Biochemist: Which surface of the target does this nanobody cover? The target is an HRDC domain-containing protein from Pseudomonadota, possibly just one domain of it.

Target sequence: MKHKFFAISARHPEAGEEALDTFCSQHKVSFVEKQLVMDGEQSFWSVCVTYQVANSTFKGGDSRKPKVDYKKILSTEDFGLYLELHALRKEVAERQAVPAYAVFTNEHLAAMVQQRINSKSGLEGVSNIGSKRIEHYGEDFLQKLNEFWARDFLGKSGEAQENQS

Starting nanobody: EVQLVESGGGLVQPGGSLRLSCAASDYTFSNYNMGWYRQAPGKGREFVAAILASGITKYADSVKGRFTISRDNSKNTVYLQMNSLRAEDTAVYYCAAQNLFRRDEIYWGQGTQVTVSS

The predicted pose of the binder on its target:
């Protein structure tokens, strides 16, 4: 598994967007991380694309796929959300009588967390998520994601602010 | 880091209306959950309304039906339309912002005074 980093101007992103799109079309992308770096007029998106090389040293068919340990990759907070999404997927898969990967793969769930997905159009931008998965399952997952993204904002600001800071 | 500047506060009679604005200095405003909180003298800050980066809105029960939060990402601005104002709405109103990529930090404006009295 390899990583490719992009720095995409926040003010003039067009060339960086094209470079990112080109790279993602030429590689098997596992997930994309992005972070806005605030630096005034020099502000930029730091983008990390995690991808697989065609000539992997791992052997075997489906077992050739590396077993990604998201606990080691994700921050403690992000891993907590990943586990909540994992549990939601299990519940949905059981209710729909389908395998868990038919709902969303582990890579899909990690990408939702890392990219801070908060909308249907955001889900459409996640690699290898088809429109049918989004139509069938997207709303439940978006609801969970948006509850989590707001959790510290709503609770901390309205409640915990007076204790500390 | 984002800078927040509130405006639109003032003195108004009960039943009146005010519209608060909060301008943000960040060109990627769309990554932020935005909200309004208020603080009356001697009390802690309390939640009023939020508009999430997704566009989902949330309201405190005490303001539902009277207040409307909105945002204009092209102007980096969040608004709070306050109708049917009551004396208990008297407070300093603070704009709050949270970047989805740094969720442990909440940025606050300086506040704008809203006074509802006859």

Structural biologist: It covers a helical stretch from target Asn146 to Leu154, plus the nearby Gln115, Arg116, Asn118 and Glu77. Numbering runs sequentially along each chain, with no antibody scheme. Every structure and binding effect we discuss is computed, not measured.

Biochemist: With the starting nanobody as the current lead, what does Ala96→Thr + Phe101→Val + Asp104→Phe do?

Structural biologist: It is expected to hurt. In the lead's CDR3, Ala96 rests against target Phe153, Phe101 lies on target Gln115 and Arg116, and Asp104 has no stable partner. Valine may cover less surface than the ring, but the design has no reliable pose, and the edits can't be judged separately.

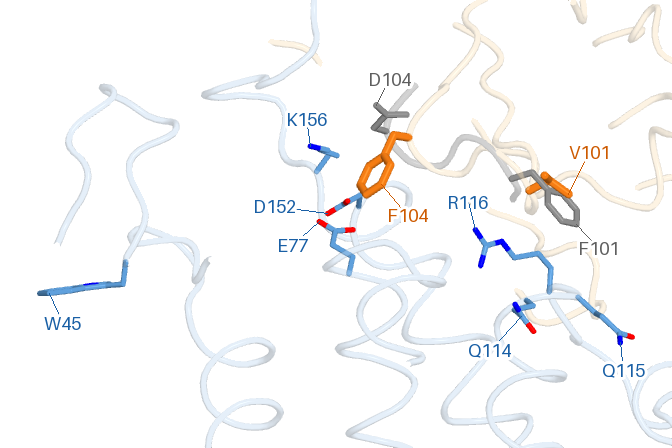
Binder edits Phe101→Val and Asp104→Phe near target Gln115, Arg116 and Lys156, with old side chains gray, new ones orange and target residues blue. Here and below, any dashes link polar atoms that lie close in one sampled model; the text goes by what most predictions agree on, which may be fewer bonds.

Biochemist: What about Ile106→Gln?

Structural biologist: That design is expected to be a weaker binder. Ile106 in CDR3 contacts target Phe153, and a polar amide probably suits that ring less well, though the new binding position is uncertain.

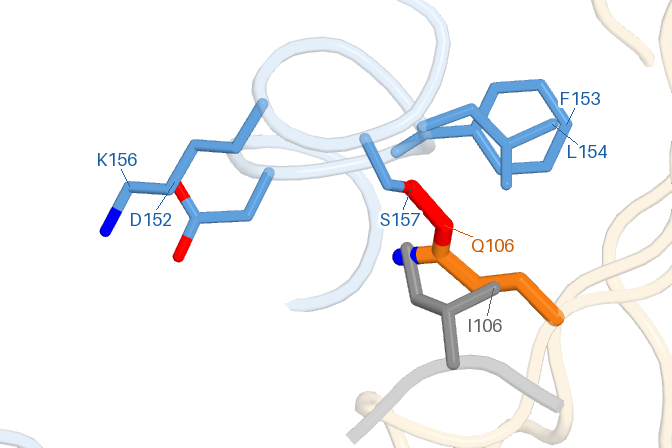
Binder edit Ile106→Gln with target Asp152, Phe153 and Lys156.

Biochemist: And Arg103→Phe?

Structural biologist: The modelled interface deteriorates. This CDR3 arginine forms salt bridges with target Glu77 and Asp152, hydrogen-bonds to the backbone of target Phe148, and lies against that residue and Trp149. Phenylalanine would avoid the like charge near target Arg116 but offers none of those polar interactions, which may be why no dependable pose emerges.

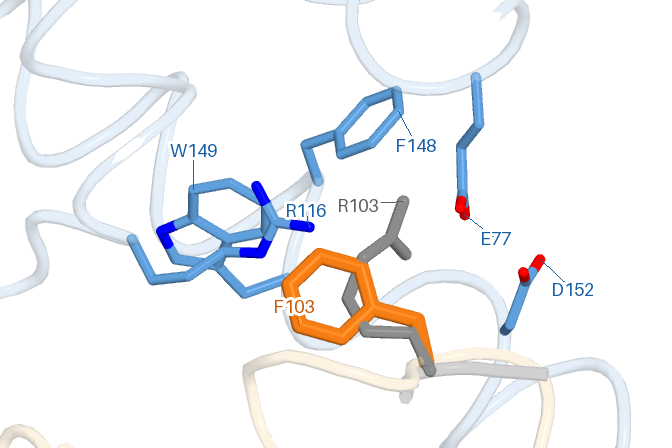
Binder edit Arg103→Phe, laid onto the earlier pose, with target Glu77, Phe148, Trp149 and Asp152.

Biochemist: How does Ala97→Trp fare?

Structural biologist: It is expected to hurt. Ala97 in CDR3 only grazes target Phe153. There may be no room for an indole, but the model can't place this design well enough to say.

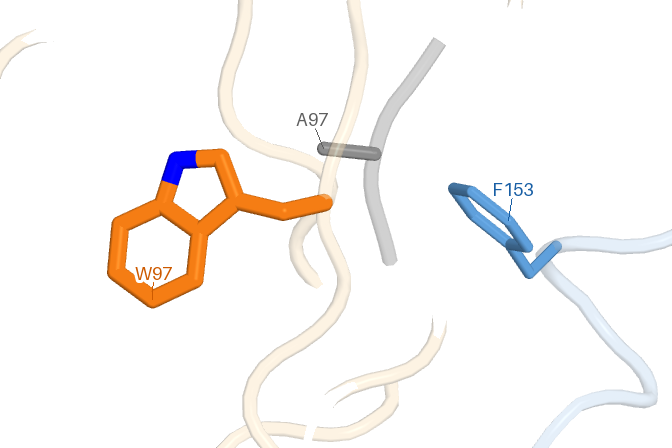
Binder edit Ala97→Trp beside target Phe153.

Biochemist: What happens with Gly35→Leu?

Structural biologist: A weaker binder is expected. Gly35 in CDR1 also just brushes target Phe153. Having no side chain here may leave space for the ring, although the leucine design's placement is unresolved.

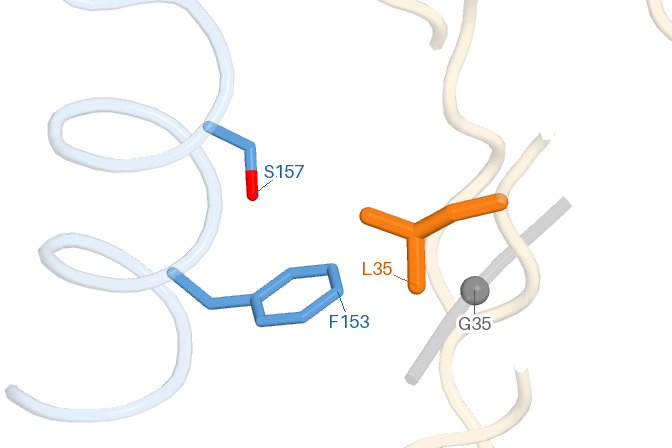
Binder edit Gly35→Leu with target Phe153 and Ser157.

Biochemist: And Leu52→Ile + Asp104→Ser?

Structural biologist: The modelled interface improves, and this becomes the current lead. In CDR2, Leu52 touched target Ala150, while isoleucine, branching closer to the backbone, reaches target Asn146 as well. Binder Ser104 makes glancing contact with target Lys156, where aspartate had no steady partner. The added packing is a plausible cause, but neither edit is isolated.

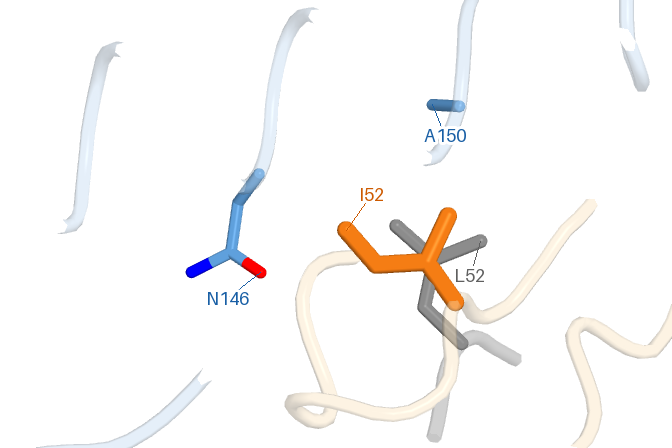
Binder edit Leu52→Ile with target Asn146 and Ala150.

Biochemist: What does Gly35→Phe do to that lead?

Structural biologist: It is expected to hurt badly. A large ring replaces the glycine at the edge of target Phe153, and the complex has no trustworthy arrangement. Together with the leucine result, that suggests bulk doesn't fit here.

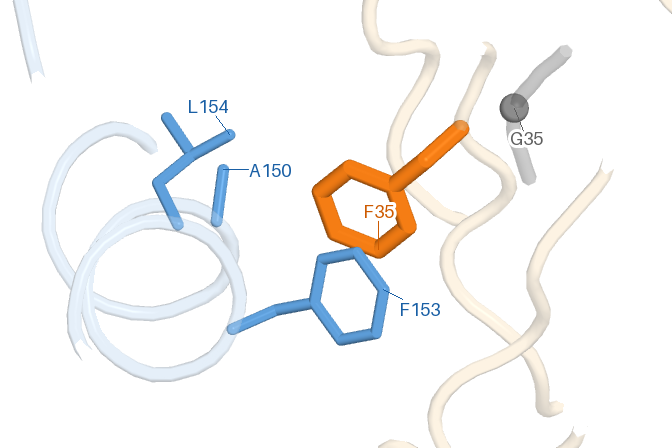
Binder edit Gly35→Phe near target Ala150, Phe153 and Leu154.

Biochemist: How about Ser54→Thr?

Structural biologist: The modelled interface deteriorates sharply. Ser54 in CDR2 sits against target Asn118. Threonine keeps the hydroxyl and adds a methyl, which might crowd the site or strain the loop. With no reliable pose, the contacts don't explain so large an effect.

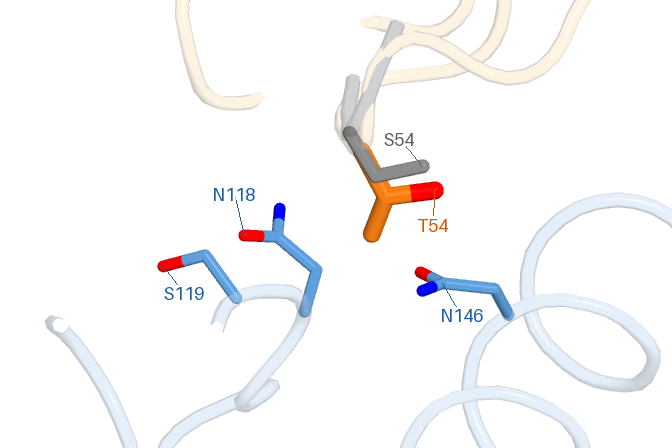
Binder edit Ser54→Thr, laid onto the earlier pose, with target Asn118, Ser119 and Asn146.

Biochemist: What comes of Ala96→Asp + Phe101→Tyr + Arg103→Phe?

Structural biologist: This is expected to be a much weaker binder. Its placement is uncertain, but in the lead's geometry it would put a charge beside target Phe153, add a hydroxyl near target Gln115 and Arg116, and remove the salt bridges to target Glu77 and Asp152. Arg103→Phe was unfavorable alone, so it probably contributes.

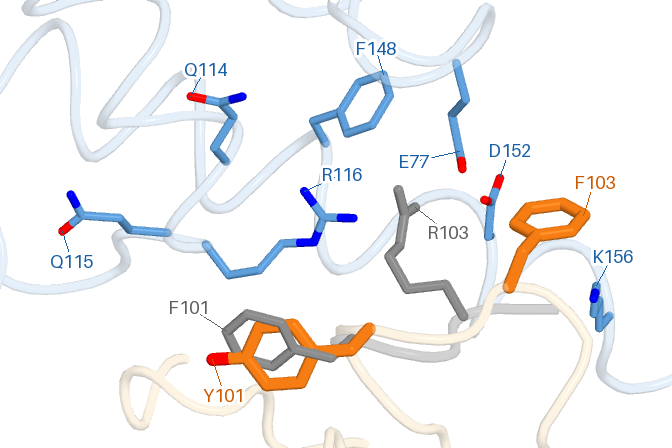
Binder edits Arg103→Phe and Phe101→Tyr, laid onto the earlier pose, with target Glu77, Gln115, Arg116 and Asp152.

Biochemist: And Ile56→Thr + Phe101→Val?

Structural biologist: The pair is expected to hurt a great deal. Binder Ile56 in CDR2 leans on target Asn146, and binder Phe101 on target Gln115 and Arg116. Both replacements are smaller, so lost packing could be why the model finds no convincing fit. Either edit might be responsible.

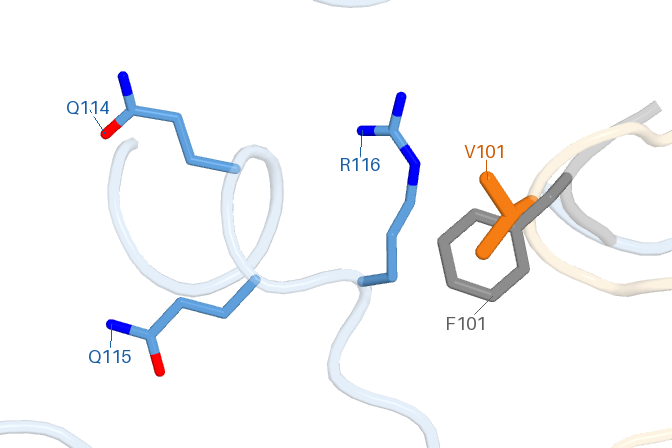
Binder edit Phe101→Val with target Gln114, Gln115 and Arg116.

Biochemist: What about Ile52→Leu + Ser104→Asp + Glu105→Pro?

Structural biologist: The modelled interface deteriorates greatly. This reverses the lead's two edits, including the isoleucine that reaches target Asn146, and leaves the pose in doubt. Binder Glu105 has no lasting target contact, but proline could distort CDR3. Its effect can't be separated from the reversals.

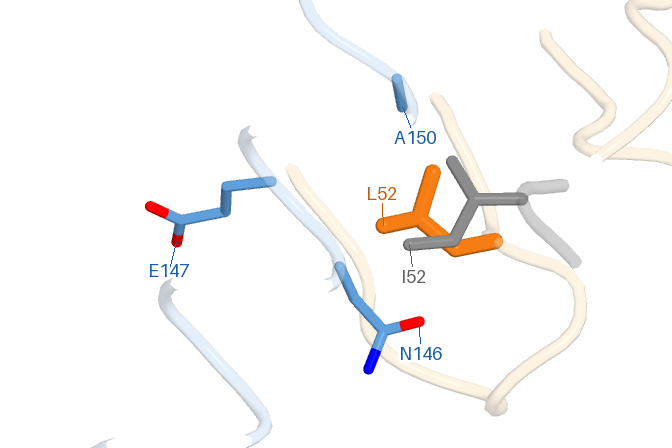
Binder edit Ile52→Leu with target Asn146, Glu147 and Ala150.

Biochemist: How does Ala96→Asn + Arg102→Asn + Glu105→Lys turn out?

Structural biologist: It is expected to be a stronger binder, and all three CDR3 edits join the current lead. Binder Asn96 keeps alanine's contact with target Phe153. Binder position 102 has no consistent partner before or after, and Lys105 gains only a faint touch on target Gln164. These contacts don't explain the gain or single out an edit.

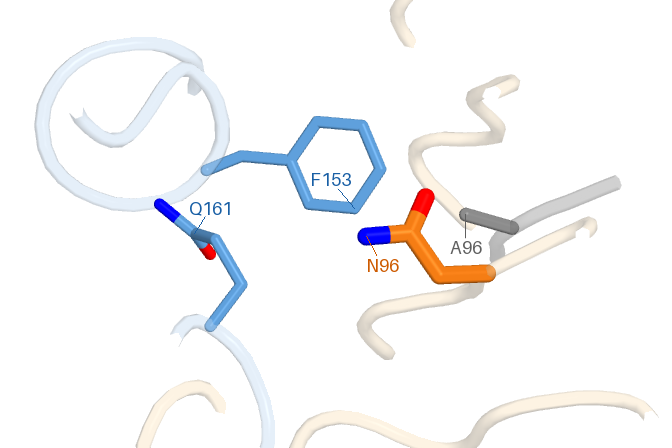
Binder edit Ala96→Asn with target Phe153 and Gln161.

Biochemist: From there, what does Arg103→Ala do?

Structural biologist: It is expected to hurt severely. A methyl group can't replace arginine's salt bridges to target Glu77 and Asp152, its hydrogen bond, or its reach to target Phe148 and Trp149. Those losses probably explain why the nanobody is no longer placed with confidence.

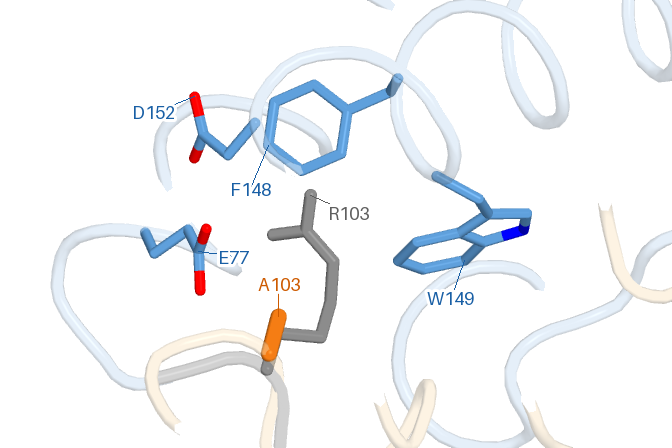
Binder edit Arg103→Ala, laid onto the earlier pose, with target Glu77, Phe148, Trp149 and Asp152.

Biochemist: And Arg103→Lys?

Structural biologist: A weaker binder is expected, though the drop is smaller than with alanine. Lysine keeps the salt bridges to target Glu77 and Asp152, but loses the hydrogen bond to target Phe148 and the packing against it and Trp149. The pose shifts, and binder Ile52 leaves target Asn146. Charge seems to do only part of the job, with arginine's flat guanidinium group supplying shape and hydrogen bonding too.

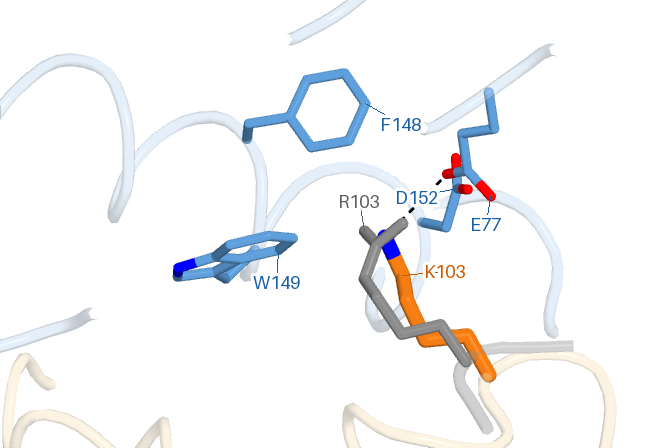
Binder edit Arg103→Lys with target Glu77, Phe148, Trp149 and Asp152.

Biochemist: What happens with Lys58→Ile?

Structural biologist: The modelled interface improves greatly, making this the current lead. Both side chains at this CDR2 position contact target Leu154, but a compact hydrophobic one plausibly suits leucine better than a flexible, charged one. Elsewhere, hydrogen bonds appear from binder Ser54, Asn96 and Gln98 to target Asn146, Ser157 and Asp152, respectively, while binder Asn33 loses its bond to the backbone of target Trp149. Some of the benefit may come from that wider adjustment.

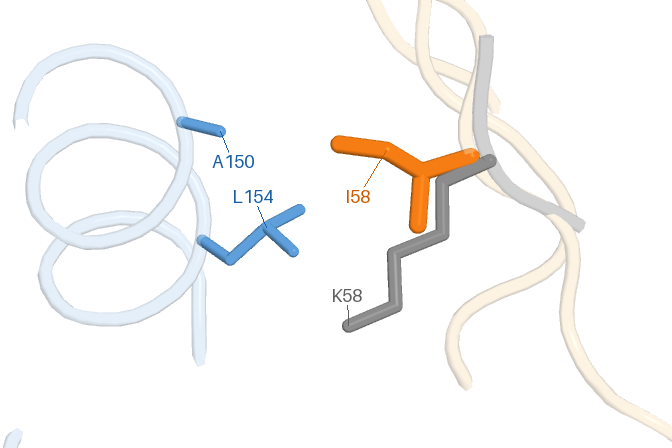
Binder edit Lys58→Ile with target Ala150 and Leu154.

Biochemist: Which design is best overall?

Structural biologist: The one carrying Leu52→Ile + Lys58→Ile + Ala96→Asn + Arg102→Asn + Asp104→Ser + Glu105→Lys. It is expected to be a much stronger binder than the start, and its interface is predicted with confidence.

Its sequence: EVQLVESGGGLVQPGGSLRLSCAASDYTFSNYNMGWYRQAPGKGREFVAAIIASGITIYADSVKGRFTISRDNSKNTVYLQMNSLRAEDTAVYYCNAQNLFNRSKIYWGQGTQVTVSS

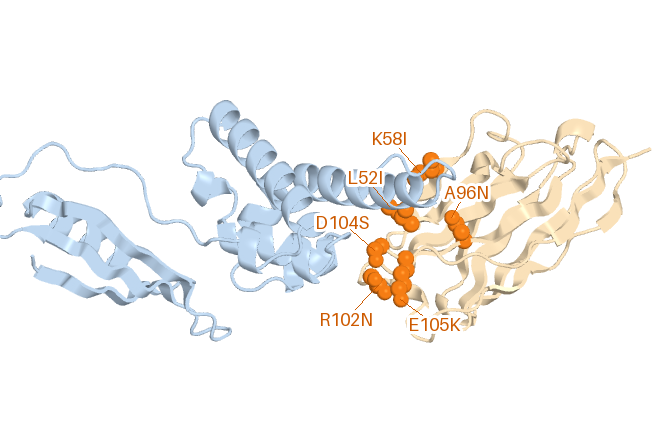
The whole final complex, with the target pale blue, the binder pale orange and side chains that differ from the start as orange spheres.

Biochemist: So what does this target want from a binder?

Structural biologist: The predictions favor arginine at binder position 103, which in the final model pairs with target Glu77, Asp78 and Asp152 and lies against Trp149. Lysine is only a partial substitute.

They also favor a close, uncharged fit around target Phe153, supplied by binder Asn33, Ala50, Asn96, Gln98 and Ile106, and hydrophobic cover for target Leu154 from binder Phe47 and Ile58. That isoleucine is the only gain traced to a single edit.

Around target Asn146, the preferred binder has isoleucines at 52 and 56 and a small hydrogen-bonding serine at 54. Binder Leu100 and Phe101 lay large nonpolar side chains against target Arg116, with Leu100 adding a backbone hydrogen bond, though neither is edited alone.

On the binder, the predictions argue against replacing Arg103, adding bulk at Gly35 or Ala97, and using glutamine at 106 or threonine at 54.